# Fitting a nanobody to a SLAP domain-containing protein

This site on a SLAP domain-containing protein from Bacillales posed a problem of mixed chemistry. Tryptophans and aliphatic side chains lay beside amides, a histidine and an aspartate, so a binder had to cover nonpolar surface without stranding polar groups away from water. All structures and binding outcomes described here were computed, not measured.

Target sequence: MQHLQFETAWDKTLSAKDRHFIQEIFLETRISASKENILFTPLWQAVNHQGALLVTVLIHNFSTRALSFNDQTLLYLENGETVAEYSFTLPQLNITGKTSMPWTFIFPATRLNQQPLFENGELVIPE

Starting nanobody: QVQLQESGGGLVQPGGSLRLSCAASGRTDSNAFMGWFRQAPGKGREFVASILVRVGITDYTDSVKGRFTISRDNAKNTMYLQMNNLKPEDTATYYCARYGPGLAGDIDDDDFHWGQGTQVTVSS

In silico complex, binder last:
Amino acid sequence: MQHLQFETAWDKTLSAKDRHFIQEIFLETRISASKENILFTPLWQAVNHQGALLVTVLIHNFSTRALSFNDQTLLYLENGETVAEYSFTLPQLNITGKTSMPWTFIFPATRLNQQPLFENGELVIPE
Amino acid sequence: QVQLQESGGGLVQPGGSLRLSCAASGRTDSNAFMGWFRQAPGKGREFVASILVRVGITDYTDSVKGRFTISRDNAKNTMYLQMNNLKPEDTATYYCARYGPGLAGDIDDDDFHWGQGTQVTVSS
């Protein structure tokens, strides 16, 4: 059974409205349609004043093994085109088996290939 | 439609501390950054610290890391800047800002909403 979990700082920060929205998205996406062990469901995007792209997703770990990020490349795509690519090492993030967790990945401005449009964004692990 | 009011500035000795406040009113529940920028006489306005309101992610300019802490009180819709170990080069007018989450802009961009500023003077 897939579980939704919030990291502690997220638990303290989220408004009731945003928490409810994430819970609704979790219920809609908690069953993998594609047999993927890991899926990122888009939630929000932002670009800060320095041009860094902040991609907020619901991370689904559909496997029974813990998921962590150690030098893990992620791609942010819009309309099938790579907007950003960066490798993440996040020792603070450990997602137990059958667990979904919201998280924000930050792509440095120097890693953007083009200006994001915030249209049809998706986050993927490259093959 | 967003109104920002800073407070907490003043005159302080080197090594001292101040806490700035930025009270926000109007619609502030969108996915946005709030931040502190500062401007010394004869210089441009520069970034100090920011927080992504929805998720609490913070960022700081290098010269203030370890000395300044940005935080937010959800109940009061108020952002704070705790400034410790103040130095003369921290002397500036400090501005609260709300901006984003759209495309990154120049700080002259219409996407920025500014407060009126509060003076911080660090002088021996």
């Amino acid at each position: 059974m897939q579980h939704l979990q919030f990291e502690t700082a997220w638990d303290k920060t989220l408004s009731a409205k945003d928490r409810h929205f994430i819970q609704e998205i979790f219920l809609e996406t908690r069953i993998s349609a594609s047999k993927e062990n890991i899926l990122f469901t888009p939630l929000w995007q932002a670009v800060n004043h320095q041009g860094a792209l902040l991609v907020t997703v619901l991370i689904h770990n559909f496997s029974t093994r813990a998921l962590s990020f150690n030098d893990q490349t992620l791609l942010y795509l819009e309309n099938g085109e790579t907007v950003a690519e960066y490798s993440f090492t996040l020792p603070q993030l450990n997602i137990t088996g059958k667990t979904s967790m919201p998280w924000t990945f930050i792509f440095p401005a120097t890693r953007l290939n083009q200006q994001p449009l915030f249209e049809n964004g998706e986050l993927v692990i490259p093959e | 439609q967003v109104q920002l009011q800073e407070s907490g500035g003043g005159l302080v000795q080197p090594g001292g501390s101040l806490r700035l406040s930025c009270a926000a009113s109007g619609r502030t529940d969108s996915n946005a950054f709030m931040g502190w920028f500062r401007q010394a006489p004869g210089k441009g306005r520069e970034f100090v610290a920011s927080i992504l309101v929805r998720v609490g992610i913070t960022d700081y300019t290098d010269s203030v890391k370890g000395r300044f802490t940005i935080s937010r009180d959800n109940a009061k819709n108020t952002m704070y800047l705790q400034m410790n170990n103040l130095k003369p080069e921290d002397t500036a007018t400090y501005y609260c800002a709300r901006y984003g989450p759209g495309l990154a802009g120049d700080i002259d961009d219409d996407d920025f909403h500014w407060g009126q500023g509060t003076q911080v003077t660090v002088s021996s």

Each variant was built on the current lead, the best design up to that point, and compared with it. Residues are numbered sequentially along each chain and belong to the binder unless marked as the target's.

## CDR3 beside target H49

G105Y replaced a CDR3 glycine that only grazed target H49. The variant was predicted to engage the target more tightly than the starting design did, and became the current lead. Y105 lay against target V47, N48 and H49 and hydrogen-bonded to the backbone of that valine. Filling this space probably outweighed the packing lost at binder F33 and Y99.

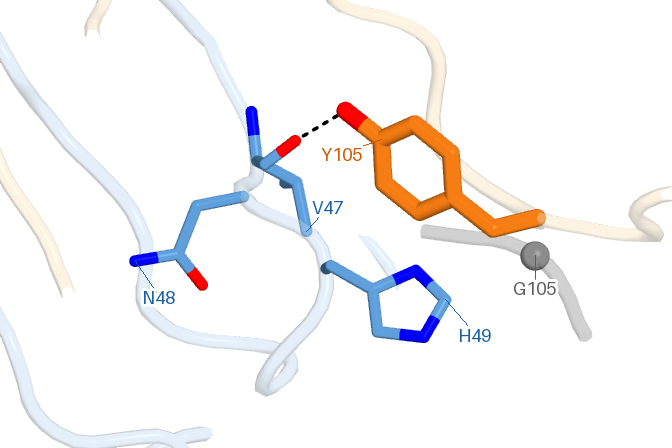
G105Y beside target V47, N48 and H49, with the old side chain gray, the new one orange and target residues blue. The close-ups each come from a single predicted structure, whose polar contacts are dashed; the discussion ignores those that don't recur across predictions.

## CDR2, the target tryptophans and the flanking loops

V55N changed a CDR2 valine resting on target W10 and W44. In silico, it lowered affinity. N55 retained contact with target W10 and hydrogen-bonded to target T104 but left target W44, suggesting that the new bond did not repay the lost nonpolar packing.

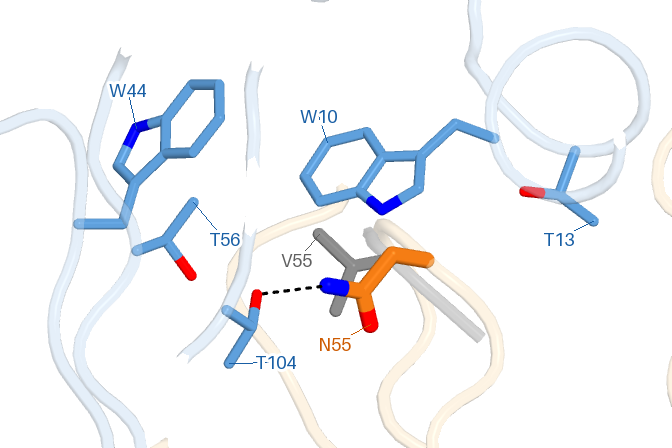
V55N near target W10, W44 and T104.

R54S+D59Y+G102D altered two loops. In CDR2, R54 had touched target W44 and formed a salt bridge with target D18, while D59 hydrogen-bonded to target N48. In CDR3, G102 had brushed target V47. The combination was predicted to be strongly affinity-reducing. No reliable bound arrangement emerged, so no single change could be blamed.

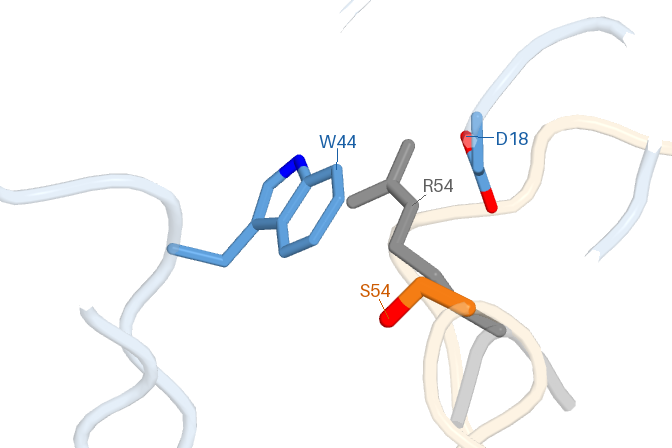
R54S near target D18 and W44.

S30T+V55A+Y105P changed S30 in CDR1, a hydrogen-bond partner of target D18, along with V55 on the target tryptophans and Y105 on target V47 through H49. As modeled, binding was greatly impaired, and the binder's placement was uncertain. Smaller side chains at 55 and 105 may have surrendered too much packing.

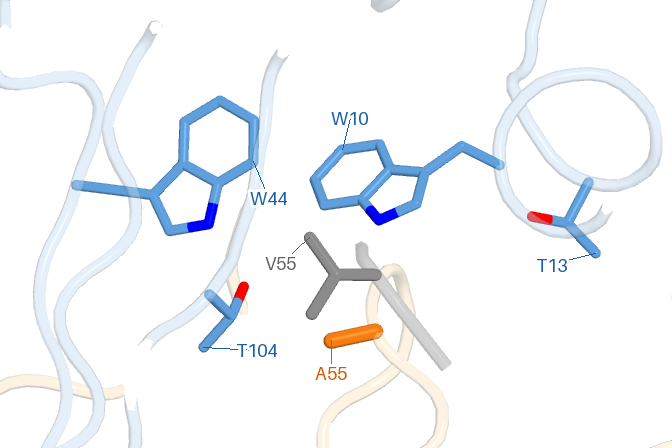
V55A near target W10 and W44.

I57R+Y105E replaced the CDR2 isoleucine against target L54 and T104, and the tyrosine over target V47 through H49. This variant was expected to bind far less tightly than the current lead. It had no dependable docking geometry, possibly because two packing positions now held charges, which are costly to bury.

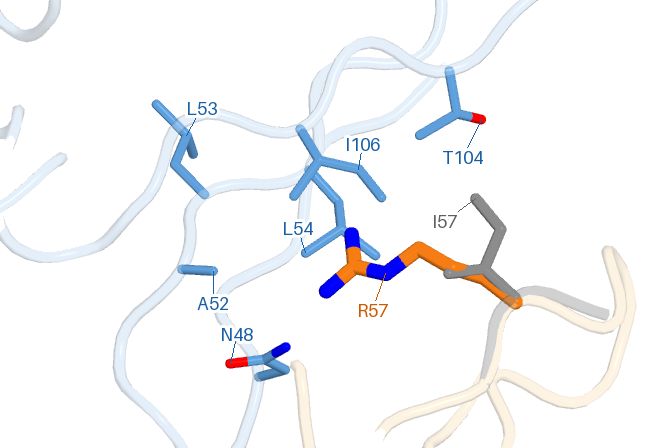
I57R near target L54, T104 and I106, with the variant overlaid on the earlier design's pose.

R54N+L103P exchanged the arginine on target D18 and W44, and a CDR3 leucine touching target V47, P116 and F118. Computed affinity rose greatly, and both changes were carried forward. N54 still met target W44, without the salt bridge. P103 lay along target P116, L117 and F118, its backbone hydrogen-bonding to target Q115.

Elsewhere, N31 reached target W44 and bonded to the backbone of target Q45, while R72 bonded to that of target T13. A shorter residue at 54 and a stiffer CDR3 may have improved the seating, but neither change was tested alone.

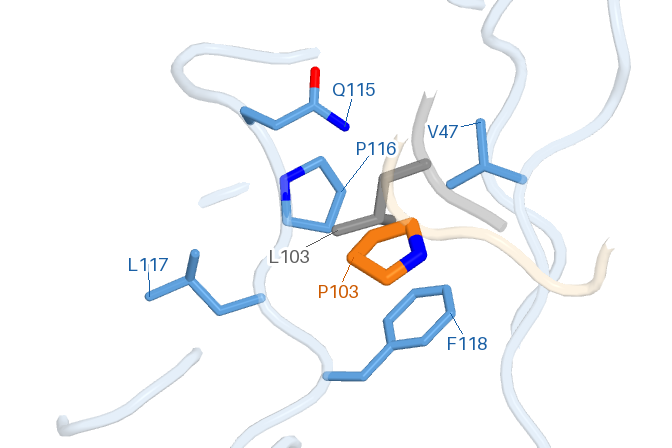
L103P near target V47, Q115, P116 and F118.

V53W+N54R+P103D changed V53 in CDR2, which had no lasting contact, N54 on target W44, and P103 along target Q115 through F118. The prediction classed it as strongly affinity-reducing. R54 regained its salt bridge, but D103 made no stable contact, and S30, N31 and Y105 each lost an interaction. The ion pair apparently could not compensate.

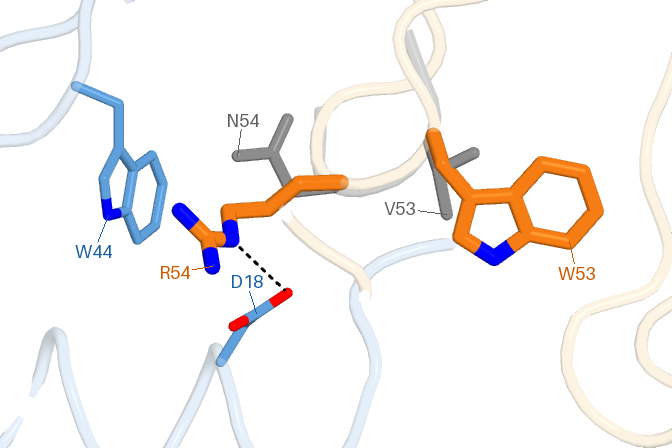
N54R and V53W, with target D18 and W44.

S50T+N54D paired a CDR2 serine lacking steady contact with the asparagine on target W44. Modeled binding was severely impaired, and no trustworthy complex formed. Repulsion between D54 and nearby target D18 was a plausible cause, though S50T could have contributed.

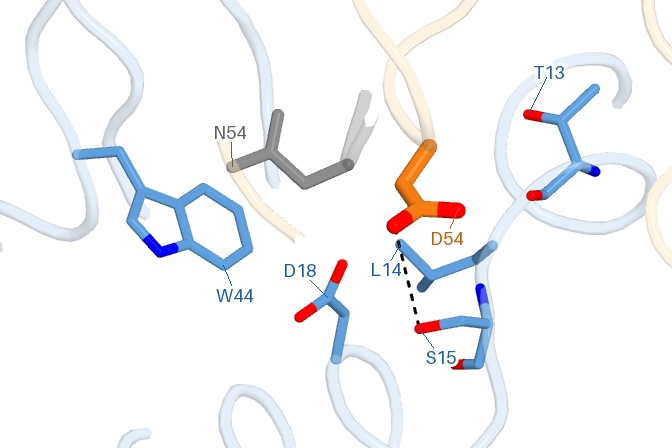
N54D near target D18 and W44.

## Along the target strand from W44 to N48

D59N+P101K+Y105A changed D59, by then only skimming target N48 through Q50, and two CDR3 residues. P101 had rested on target A46 and Y105 on target V47 and N48, both hydrogen-bonding to the backbone of target V47. The variant was predicted to hold the target far more weakly. Its position was unresolved, but removing both rings probably loosened the grip on this strand.

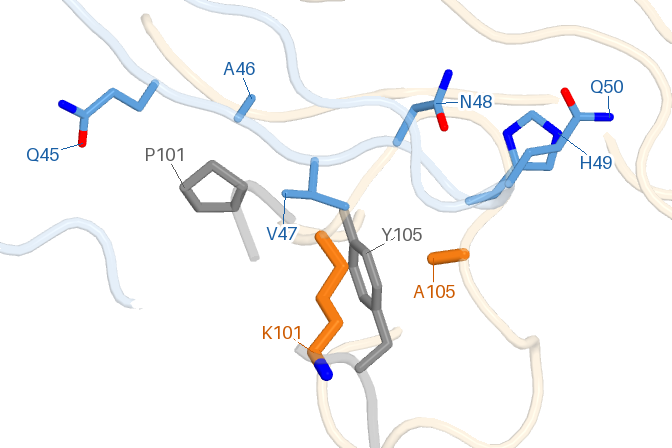
P101K and Y105A near target A46, V47 and N48, with the variant overlaid on the earlier design's pose.

N54R+G102K replaced the asparagine on target W44 and a glycine just reaching target F118. In silico, affinity fell sharply. R54 again paired with target D18 and K102 leaned on target F118, but S30, N31 and L52 lost contacts. Both returns to arginine cost the same S30 and N31 interactions, hinting that its long side chain displaced CDR1.

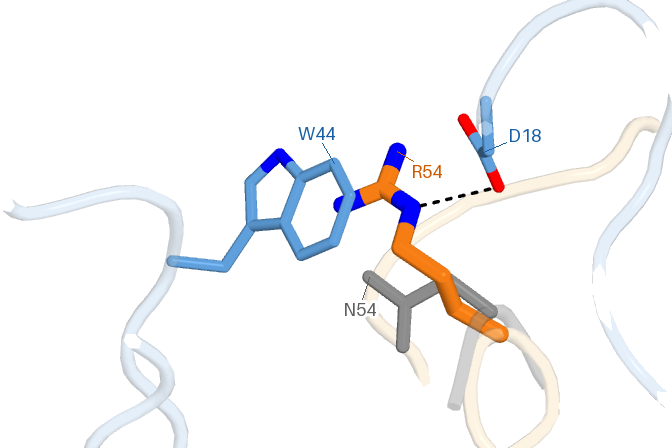
N54R near target D18 and W44.

Y105W enlarged the ring lying on target V47 and N48. It was predicted to be roughly affinity-neutral, and tyrosine stayed. W105 preserved the hydrogen bond to the backbone of target V47 and covered target N48 and H49, so either aromatic donor seemed adequate.

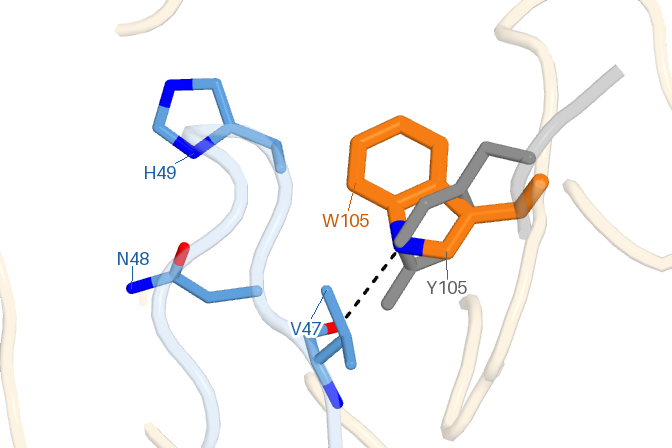
Y105W beside target V47, N48 and H49.

N54W put a large ring in place of the amide against target W44. In the model, it badly impaired binding. W54 touched target W10, W44 and T56, yet V55 lost target W44, and R72 and P103 lost their hydrogen bonds. The added bulk probably gained local packing at the expense of the wider fit.

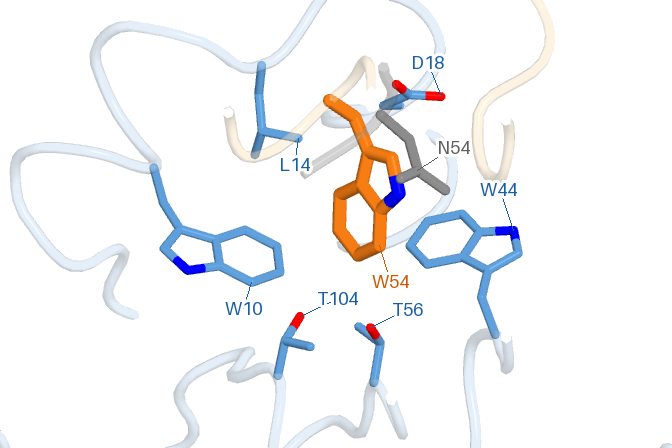
N54W among target W10, W44 and T56.

## Around target N48, H49 and Q50

V53W+I107T+D109S changed one CDR2 and two CDR3 residues, none in steady contact with the target. The variant was predicted to bind more tightly and became the current lead. T107 barely reached target H49, while W53 and S109 stayed off the interface. D59 gained hydrogen bonds to target N48 and Q50, and L52 met target L54, although P103 lost several interactions. The changed residues' own contacts did not explain the gain, which may have come from repositioned loops.

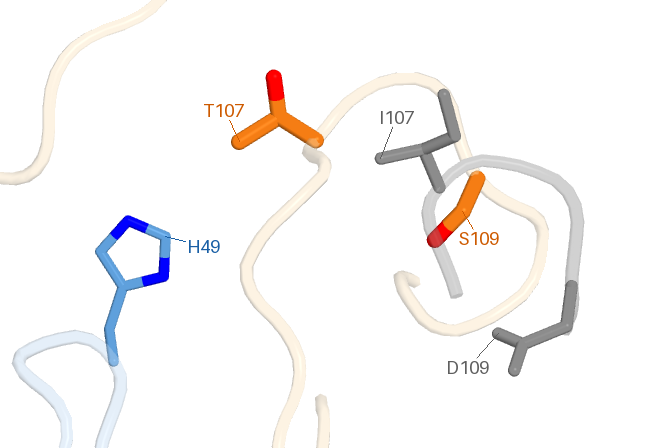
I107T and D109S with target H49, the old binder overlaid on the new pose.

S30G+D59I+P101D replaced three hydrogen-bonding residues: S30 had bonded to target D18, D59 to target N48 and Q50, and P101, seated on target A46, to target V47 through the backbone. Computed affinity dropped steeply, with no credible bound structure. Isoleucine could not supply aspartate's side-chain bonds, and losing proline may have slackened CDR3.

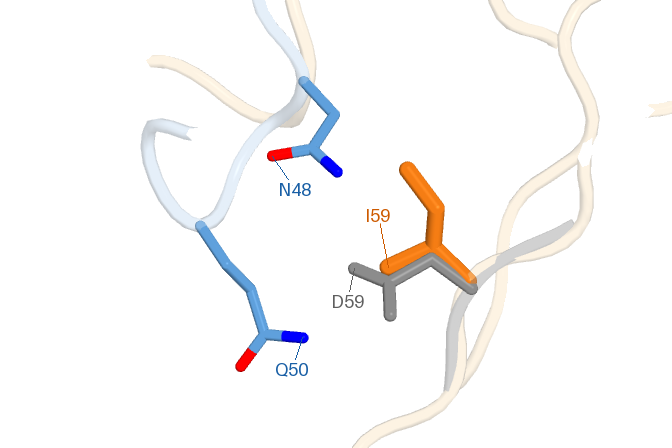
D59I near target N48 and Q50, with the variant overlaid on the earlier design's pose.

F33Y+F112L changed a CDR1 ring covering target A46, V47 and N48, and a CDR3 ring glancing off target H49. The pair was predicted to be strongly affinity-reducing. Y33 kept its packing and added hydrogen bonding to the target backbone, while L112 had no stable contact. F47, L52 and D59 each lost an interaction, so the added hydroxyl or the smaller residue at 112 may have disturbed the surrounding fit.

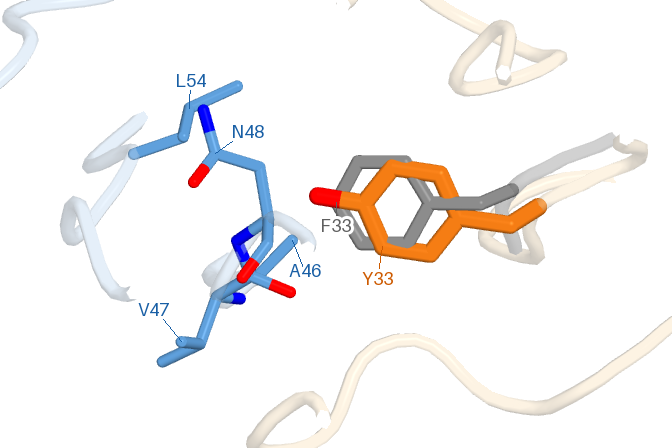
F33Y beside target A46, V47 and N48.

## The surface around target W10 and D18

N54T+V55Y altered the neighbors that shared target W44, with V55 also touching target W10. Modeled binding was much weaker, and the binder could not be placed with confidence. Tyrosine may have been too large here, or branched threonine a poor substitute for asparagine.

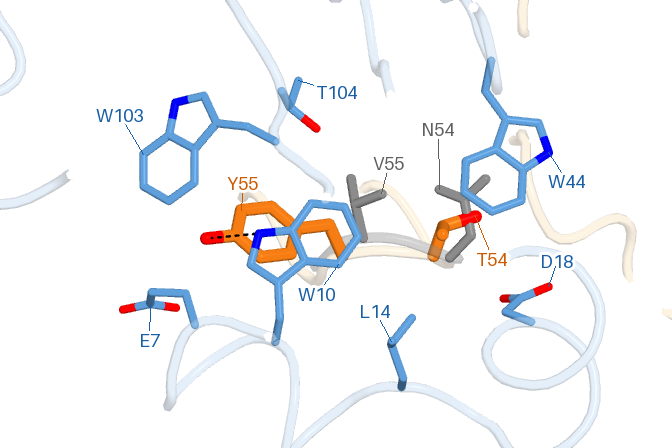
V55Y and N54T near target W10, D18 and W44.

N54D+V55G+P103A changed the same tryptophan-facing pair and the proline now against target V47 and Q115. This variant was expected to engage the target far less tightly than the current lead did. No well-defined complex resulted. Lost packing, looser loops and a negative charge near target D18 were all possible causes.

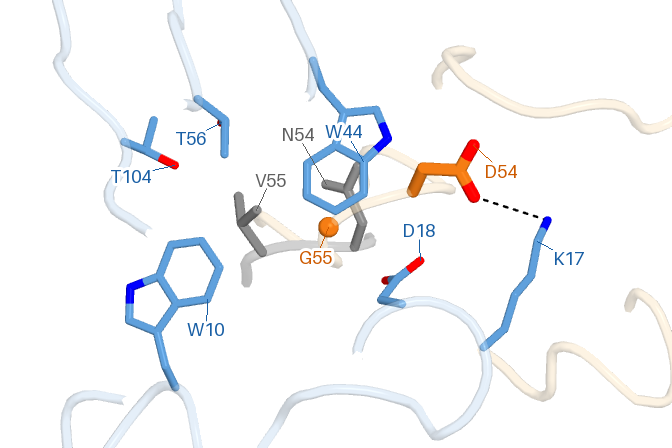
N54D and V55G near target W10, D18 and W44.

S30K replaced the serine hydrogen-bonded to target D18. In silico, affinity was about unchanged, and serine was retained. K30 found no steady partner and N31 lost its contacts, but N54 took up a hydrogen bond to target D18, perhaps offsetting the losses.

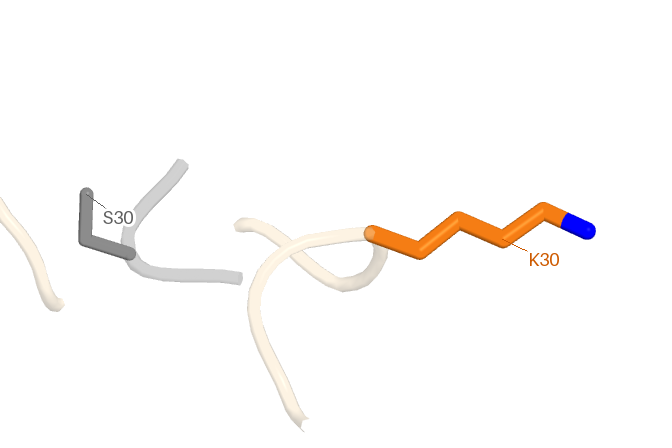
S30K, with the old binder overlaid on the new pose and no target residue close enough to draw.

## The interface as a whole

The best design carried V53W+R54N+L103P+G105Y+I107T+D109S. It was predicted to bind far better than the starting nanobody, with a confidently modeled interface.

Its sequence: QVQLQESGGGLVQPGGSLRLSCAASGRTDSNAFMGWFRQAPGKGREFVASILWNVGITDYTDSVKGRFTISRDNAKNTMYLQMNNLKPEDTATYYCARYGPGPAYDTDSDDFHWGQGTQVTVSS

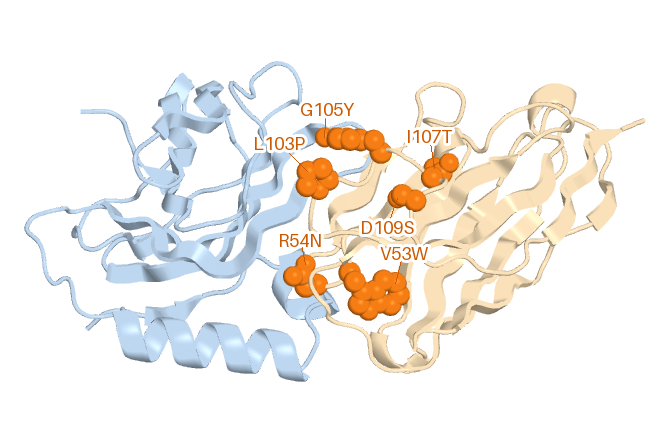
The whole complex, with the target pale blue, the binder pale orange and side chains differing from the start as orange spheres.

The predictions favored nonpolar cover for the target's strands: F33 and P101 on target A46 and V47, L52 and I57 on target L54, and compact V55 against both tryptophans. Around target H49 they favored aromatics, namely framework F37 and F47, Y99, and tyrosine or tryptophan at 105. Hydrogen bonds from N31, D59 and the binder backbone bordered this packing. Asparagine at 54 and proline at 103 were favored as a pair, while position 30 tolerated lysine.

Single changes argued against tryptophan at 54 and a polar amide at 55. Combined changes cautioned, less directly, against charges at 54, 57, 101 and 103, and against removing the aromatic ring at 105. A new salt bridge or hydrogen bond did not ensure better predicted binding when neighboring contacts were lost along with it.